Scientist: The target is the phosphate-specific transport system accessory protein PhoU: MRDVYQEQLDELAEALADMCTRVAEAMEKATRALLEADLQLAEEVITEDARVDELRALAEERAFALLALQAPVATDLRIVVSAIHGAGDIERMGDLALHVAQAARRRHPQAVLPEEVAPYFAEMGQVGVALARKAGDVIRTRDLARAAELESDDDAMDDLHRHMFTVLMDRDWQHGVGPAVDITLLARFYERYADHAVAVARRIVYVVTGRMPGSLTV

The starting binder is: MTEEFEKIKAKAKEEFAELKKEIIESEDEDGDEEIDEEFIERFMDLIATTYEEFEDVSNDEKTEEIVLDLAKKFFKTFRPLLDARRR

Predicted structure:
């Protein structure tokens, strides 16, 4: 009966939304571990990351079972296909949060970031976490206007990421090559984290509209 | 150090050499801020992409140190080339 089928589709969407919550918490903790040189918090993020990969694999298994047993068409096919891709995007967000926590652990007990750049990474963390939580909300609600907000919200991350290049390449940079490499990689991790959150929202637009968005304009 | 690891390292060195060549061949004495920004972005992307490729092969601490050492060498070469363009 289609009632069980519809429940399976709903459970798949909820599983992805729950994954978004987990990777949002992971990046929030990783950013705090980075800024505060908190080894225990970094270790929590690193330990908990395996659960995100397990949830991705479970979501994929459920999606493949739906493809094989229910022969979904039209919107339902888009739901199942988008869930496979979206689970991958969210799992990569978890990996990026893991990399941030690993950077904090590697330098412990020393802070990774010079004080002058720490505020920018606090803001990158806040933007990234907000994007991840909004992506989860978009999965649950399928709200297209809210999905479009992620595109413009990501502009803040892009601006922060680009600004870090200016800071690192300023002739007055006094912190040496080691911190410059660390900051280059960290800024990339936050930028890619945000990119994957936007990709999740774009997949929901595809589910609802049937069209792959190039630009979300109203 | 594995065969895949040496391939990634060699690829990174080749891409960096191409970037250096393009910087030298496009030298403008006054510097073009848009061109300089493109070189900076390509350099940062090279560092980040190389790290990601190493991570795909191995994510242990020894691998990470090798990648960070390579990145430091690239930074030390890149910075003077960029600074010369901006004078």
């Amino acid at each position: 009966m289609r009632d069980v089928y519809q429940e399976q589709l709903d459970e798949l969407a909820e599983a992805l939304a729950d994954m978004c919550t987990r990777v949002a918490e992971a990046m929030e903790k990783a950013t705090r571990a980075l800024l505060e040189a908190d080894l225990q918090l970094a270790e929590e993020v690193i330990t908990e990351d395996a659960r995100v990969d397990e949830l991705r694999a479970l979501a994929e298994e459920r999606a493949f079972a739906l493809l094989a047993l229910q022969a979904p068409v039209a919107t339902d096919l888009r739901i199942v296909v988008s869930a496979i891709h979206g689970a991958g995007d969210i799992e990569r967000m978890g990996d990026l949060a893991l990399h941030v926590a690993q950077a904090a652990r590697r330098r412990h007990p020393q802070a990774v970031l010079p004080e002058e750049v720490a505020p920018y990474f606090a803001e990158m963390g806040q933007v990234g976490v907000a994007l991840a939580r909004k992506a989860g909300d978009v999965i649950r609600t399928r709200d297209l206007a809210r999905a479009a907000e992620l595109e413009s919200d990501d502009d803040a991350m892009d601006d922060l990421h680009r600004h870090m290049f200016t800071v690192l390449m300023d002739r007055d940079w006094q912190h040496g090559v080691g911190p410059a490499v660390d900051i280059t990689l960290l800024a990339r991790f936050y930028e890619r984290y945000a990119d994957h959150a936007v990709a999740v929202a774009r997949r929901i637009v595809y589910v609802v509209t049937g069209r792959m968005p190039g630009s979300l304009t109203v | 150090m594995t065969e895949e690891f040496e391939k990634i390292k060699a690829k990174a060195k080749e891409e960096f050499a191409e970037l250096k060549k393009e910087i030298i061949e496009s030298e403008d004495e006054d510097g073009d801020e848009e061109i300089d920004e493109e070189f900076i972005e390509r350099f940062m992307d090279l560092i980040a992409t190389t790290y990601e490729e190493f991570e795909d092969v191995s994510n242990d601490e020894k691998t990470e140190e090798i990648v960070l050492d390579l990145a430091k060498k690239f930074f030390k070469t890149f910075r003077p080339l960029l600074d010369a363009r901006r004078r």

Colleague: Every structure and outcome here is computed, and none is confirmed by experiment.

Scientist: Is the binder's I47R/R86M mutant predicted to bind more strongly?

Colleague: No, it is predicted to be far weaker than the starting design, which remains the running best. Binder I47 rests against target T184 and L185, while binder R86 hydrogen-bonds to the backbone of target M169. The mutant has no reliable placement on the target. Putting a charge on a largely nonpolar patch could be costly, as could losing that hydrogen bond, and the two can't be separated.

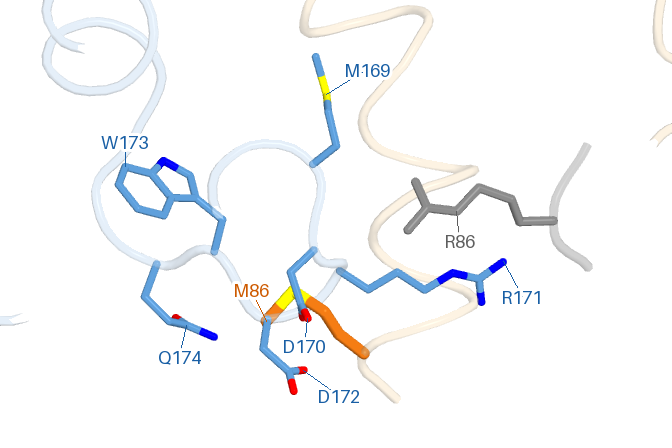
R86M near target M169 and R171, with the mutant laid onto the earlier design's pose, the old side chain gray, the new one orange and target residues blue. These views use one predicted model apiece and draw its polar contacts as dashes; the text goes by what most predictions agree on, which may be fewer bonds.

Scientist: Does R87Q reduce the predicted affinity?

Colleague: No, predicted affinity seems steady, and the running best stands. Position 87 is at the binder's loose tail, where arginine and glutamine alike only graze target R171. Its charge appears to matter little.

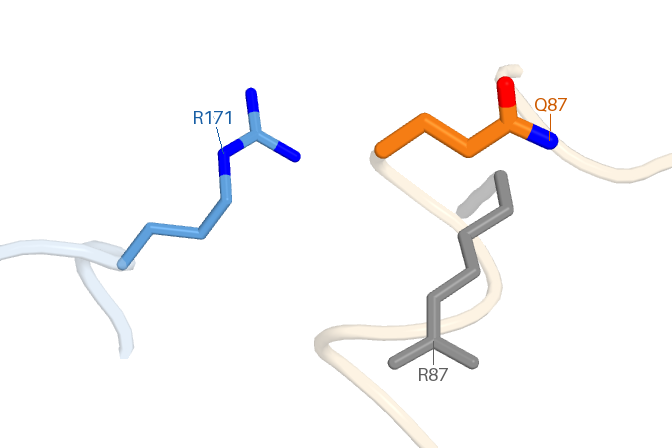
R87Q beside target R171.

Scientist: Does E52Q/A71Q/F78L make this a better binder?

Colleague: No, it is modelled as a worse one, so we drop it. In the running best, E52 on the binder's second helix forms a salt bridge with target R188. On its third helix, A71 meets target V181 and F78 meets target M169. The swaps remove a charge, enlarge a small side chain and shrink an aromatic one. Any could hurt, and the mutant's position is too uncertain to say which does.

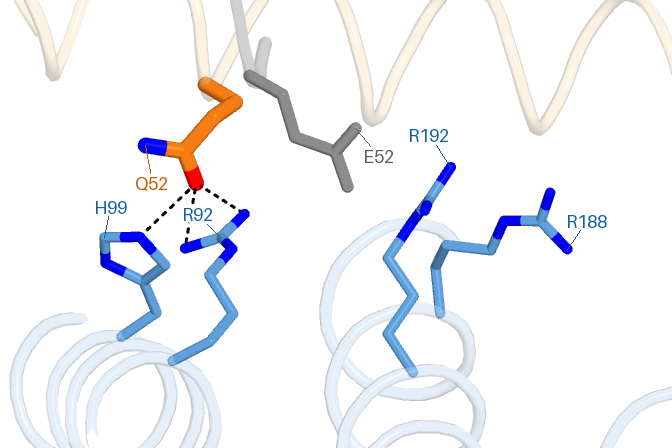
E52Q with target R92, H99, R188 and R192.

Scientist: True or false: E64Q/K72A strengthens binding in the model.

Colleague: True, predicted binding improves, and this becomes the running best. Both swaps are on the third helix. Binder E64 has a salt bridge with target R106, whereas glutamine hydrogen-bonds to both R106 and target Q102. Binder K72 leans on target V177, while alanine just brushes V177 and V181. Binder E61 also gains a salt bridge with target R105. A neutral group that both donates and accepts hydrogen bonds may suit the polar patch, and shedding a charge may suit the valines, but neither swap is tested alone.

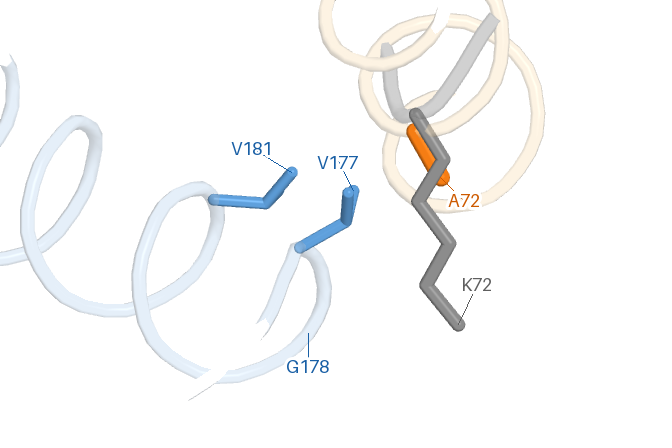
K72A near target V177, G178 and V181.

Scientist: Is Y51F/A72L/R86K expected to keep, gain or lose binding?

Colleague: It is likely to lose a great deal, so the running best stays. Binder Y51 lies against target L185 and F189, A72 skims the target's valines, and R86 hydrogen-bonds to the backbone of target M169. The model can't settle on a position for the mutant. Y51F and R86K look conservative, yet each removes hydrogen-bonding groups, and leucine adds bulk at 72. The responsible swap is unknown.

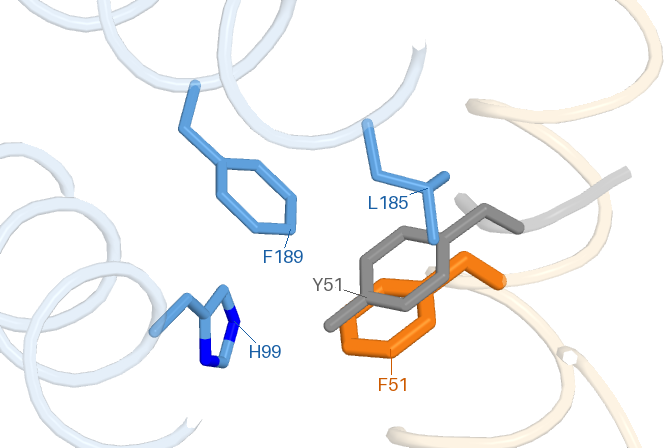
Y51F with target H99, L185 and F189.

Scientist: Is the L68R mutant a stronger binder?

Colleague: No, it is predicted to bind about as well, and isn't adopted. L68, on the binder's third helix, rests against target R106. Arginine reaches target V181 and forms a salt bridge with target D182, but also brings a positive charge close to R106. The attraction and repulsion may roughly cancel.

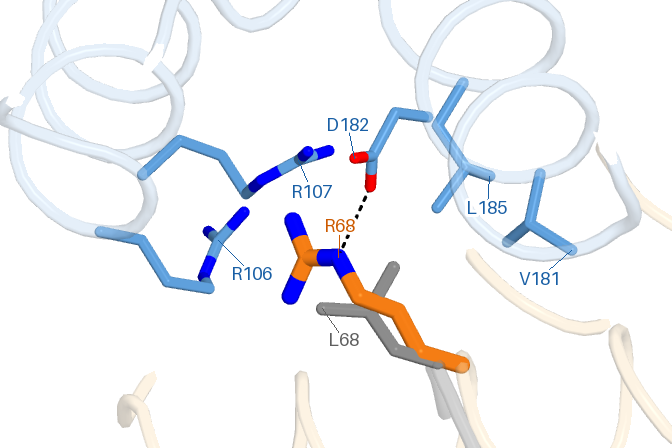
L68R among target R106, V181 and D182.

Scientist: Does N59Y reduce affinity for the target?

Colleague: No, computed affinity seems unchanged, and we keep the running best. N59, in the loop between the binder's second and third helices, hardly reaches target L98 and H99. Tyrosine lies against H99, and binder Y51 gains a hydrogen bond to that histidine. These added contacts bring no evident benefit, and the structure doesn't show why.

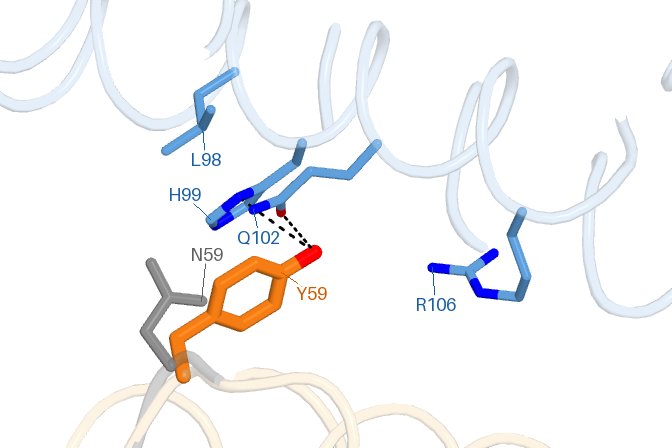
N59Y near target L98 and H99.

Scientist: Does N59T/R79D make it a better binder?

Colleague: No, a much worse one by prediction, with no dependable bound arrangement, so it is discarded. Binder N59 has only marginal contacts, but R79, on the third helix, hydrogen-bonds to the backbone of target L168, D170 and R171. Aspartate is short and negative, and can't donate hydrogen bonds to backbone carbonyls. That makes R79D the likelier cause, though threonine isn't cleared.

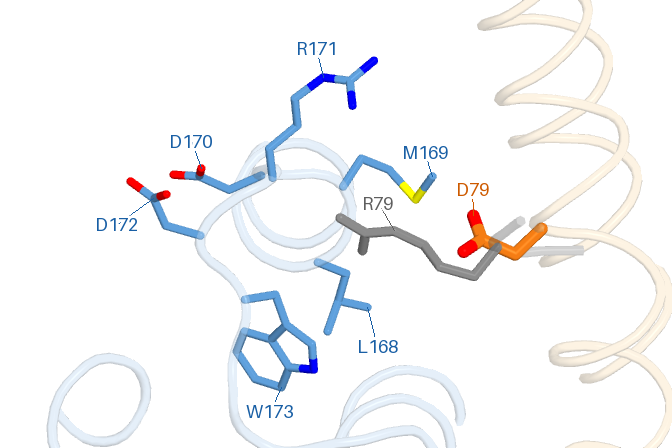
R79D beside the target stretch from L168 to W173.

Scientist: True or false: F75L strengthens binding.

Colleague: False; predicted binding gets far weaker, and the running best is unchanged. F75, on the binder's third helix, spans a nonpolar patch of target M169, V177, A180 and V181. Leucine keeps only V177. This is a single swap, so the position clearly matters to the prediction. Being hydrophobic seems insufficient: the ring's breadth and reach are probably what fill this site.

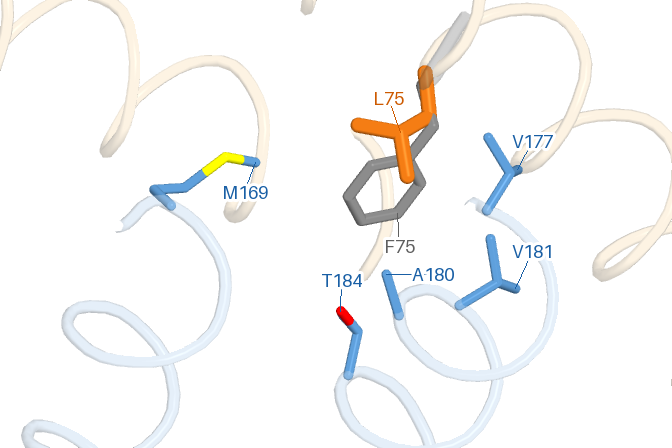
F75L with target M169, V177, A180 and V181.

Scientist: Should we expect D56E/L68R/R79Y to keep, gain or lose binding?

Colleague: It is likely to gain, and all three swaps enter the running best. Binder position 56 has no lasting target contact with either acid. R68 lies along target R106 and V181, still near R106's like charge. Y79 retains arginine's hydrogen bond to the backbone of target L168, gives up those to D170 and R171, and settles against target M169, W173, V177 and A180. Meanwhile, binder M44 loses touch with target L168 and M169.

Since L68R alone makes little difference, tyrosine is the plausible contributor, covering nonpolar surface with its ring while its hydroxyl serves the backbone. No mutant isolates it, though.

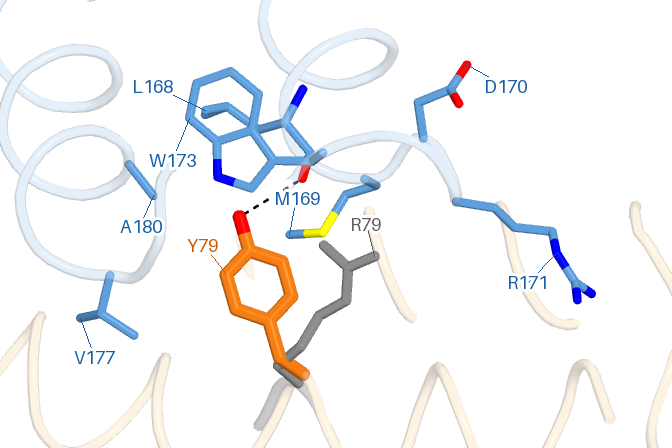
R79Y with target L168, M169, W173, V177 and A180.

Scientist: Is the A71Q mutant a stronger binder?

Colleague: No, it is predicted to be weaker, and alanine stays. Both side chains touch target V181 from the binder's third helix, and binder M44 even regains target M169, so the contacts alone don't explain the drop. Perhaps a larger, polar side chain fits poorly against valine. That would also fit the earlier E52Q/A71Q/F78L result.

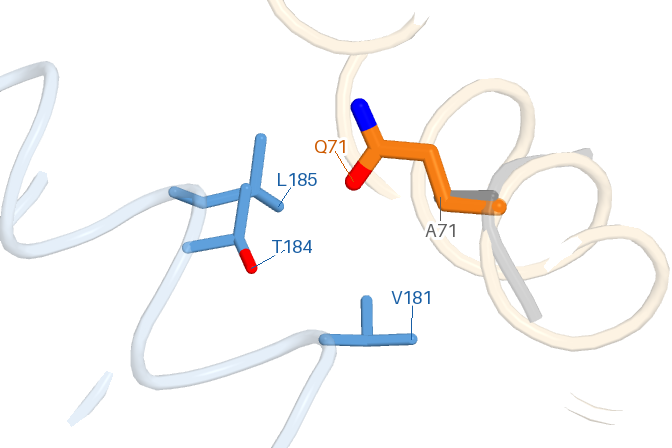
A71Q near target V181, T184 and L185.

Scientist: Does M44F reduce the affinity?

Colleague: No, modelled affinity seems to increase, giving a new running best. M44, on the binder's second helix, touches target F165 and T184. Phenylalanine keeps those and extends to target L168 and M169, although binder N59 loses a hydrogen bond to target H99. The gain belongs to this one swap, probably because a broad, rigid ring fills the nonpolar site better than a slim, flexible methionine.

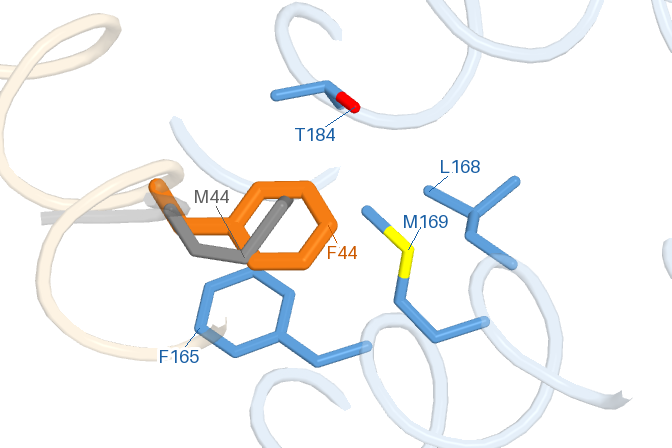
M44F with target F165, L168, M169 and T184.

Scientist: Does A48E/E52D make this a better binder?

Colleague: Yes, in the prediction it does, and both swaps join the running best. They are a turn apart on the second helix. Binder A48 simply touches target R188, while glutamate adds a salt bridge to it and a hydrogen bond to target H161. At 52, the shorter aspartate preserves glutamate's salt bridges with target R188 and R192, though binder E55 loses its own with R192. An extra acid plausibly suits this basic patch, but the credit can't be divided between the swaps.

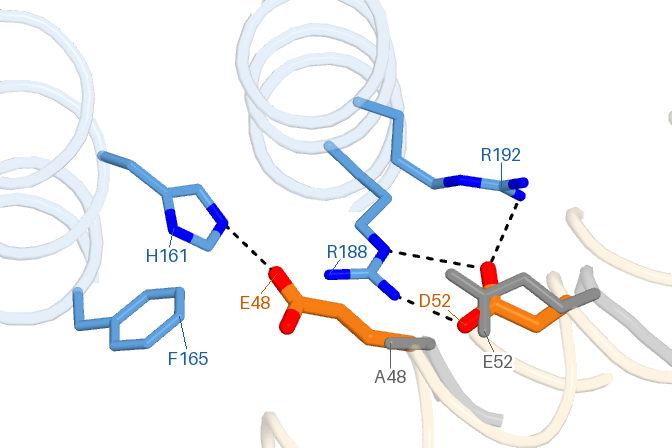
A48E and E52D with target H161, R188 and R192.

Scientist: True or false: E61H/F75I strengthens binding.

Colleague: False; computed binding gets much weaker, and neither swap is kept. Binder E61 touches target Q102 and forms a salt bridge with target R105, whereas histidine holds no consistent contact. Isoleucine at 75 keeps target V177, A180 and V181 but misses M169, which leucine also fails to reach. That again suggests the ring is needed, although the lost salt bridge may contribute.

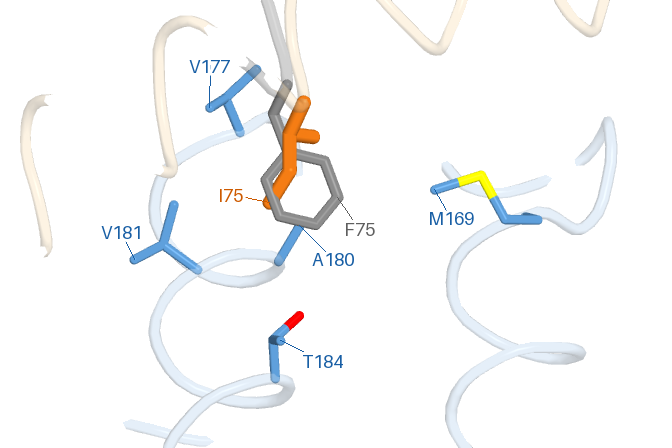
F75I with target M169, V177, A180 and V181.

Scientist: Is F43K/Y79R expected to keep, gain or lose binding?

Colleague: It is likely to lose heavily, with no trustworthy placement on the target, so we leave it. Binder F43 and Y79 both lie against target M169, and the mutant replaces both rings with positive charges. Arginine at 79 is tolerated in earlier designs, which points toward lysine beside that methionine. Still, giving up tyrosine's nonpolar contacts may add to the loss.

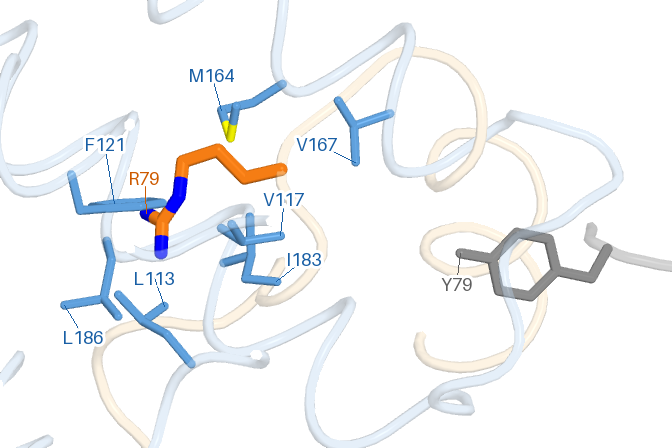
Y79R near target M164, V167 and I183, with the mutant laid onto the earlier design's pose.

Scientist: Which design is best overall?

Colleague: The one carrying M44F/A48E/E52D/D56E/E64Q/L68R/K72A/R79Y. It is predicted to bind far better than the start, with a confidently modelled interface.

Its sequence is: MTEEFEKIKAKAKEEFAELKKEIIESEDEDGDEEIDEEFIERFFDLIETTYDEFEEVSNDEKTQEIVRDLAAKFFKTFYPLLDARRR

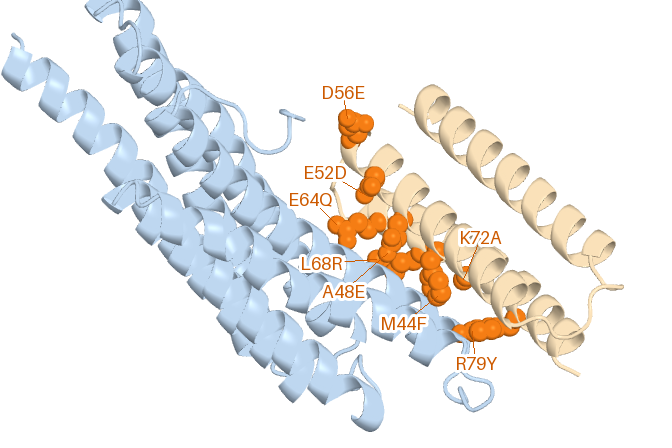
The final complex, with the target pale blue, the binder pale orange and side chains that differ from the start as orange spheres.

Scientist: What does this target want from a binder?

Colleague: The predictions favor aromatic side chains on the nonpolar surface around target M169, from F165 and L168 across to V177, A180 and V181. The clearest evidence is for phenylalanine at binder positions 44 and 75. Binder F43, F78 and Y79 complete that cluster, with tyrosine also bonding to the target's backbone. Position 71 does better as alanine than as glutamine.

Beside that core, they favor acids at binder 48 and 52 facing target R188 and R192. The best design also has E61 by target R105, Q64 by H99, Y51 against L185 and F189, and R86 at the M169 backbone, though all this rests on combined swaps. Single swaps at binder 59, 68 and 87 change little.

The predictions argue against smaller aliphatic residues at 75 and polar bulk at 71. Less certainly, they argue against positive charges at 43 or 47, aspartate at 79, and removing the acids that face the target's arginines.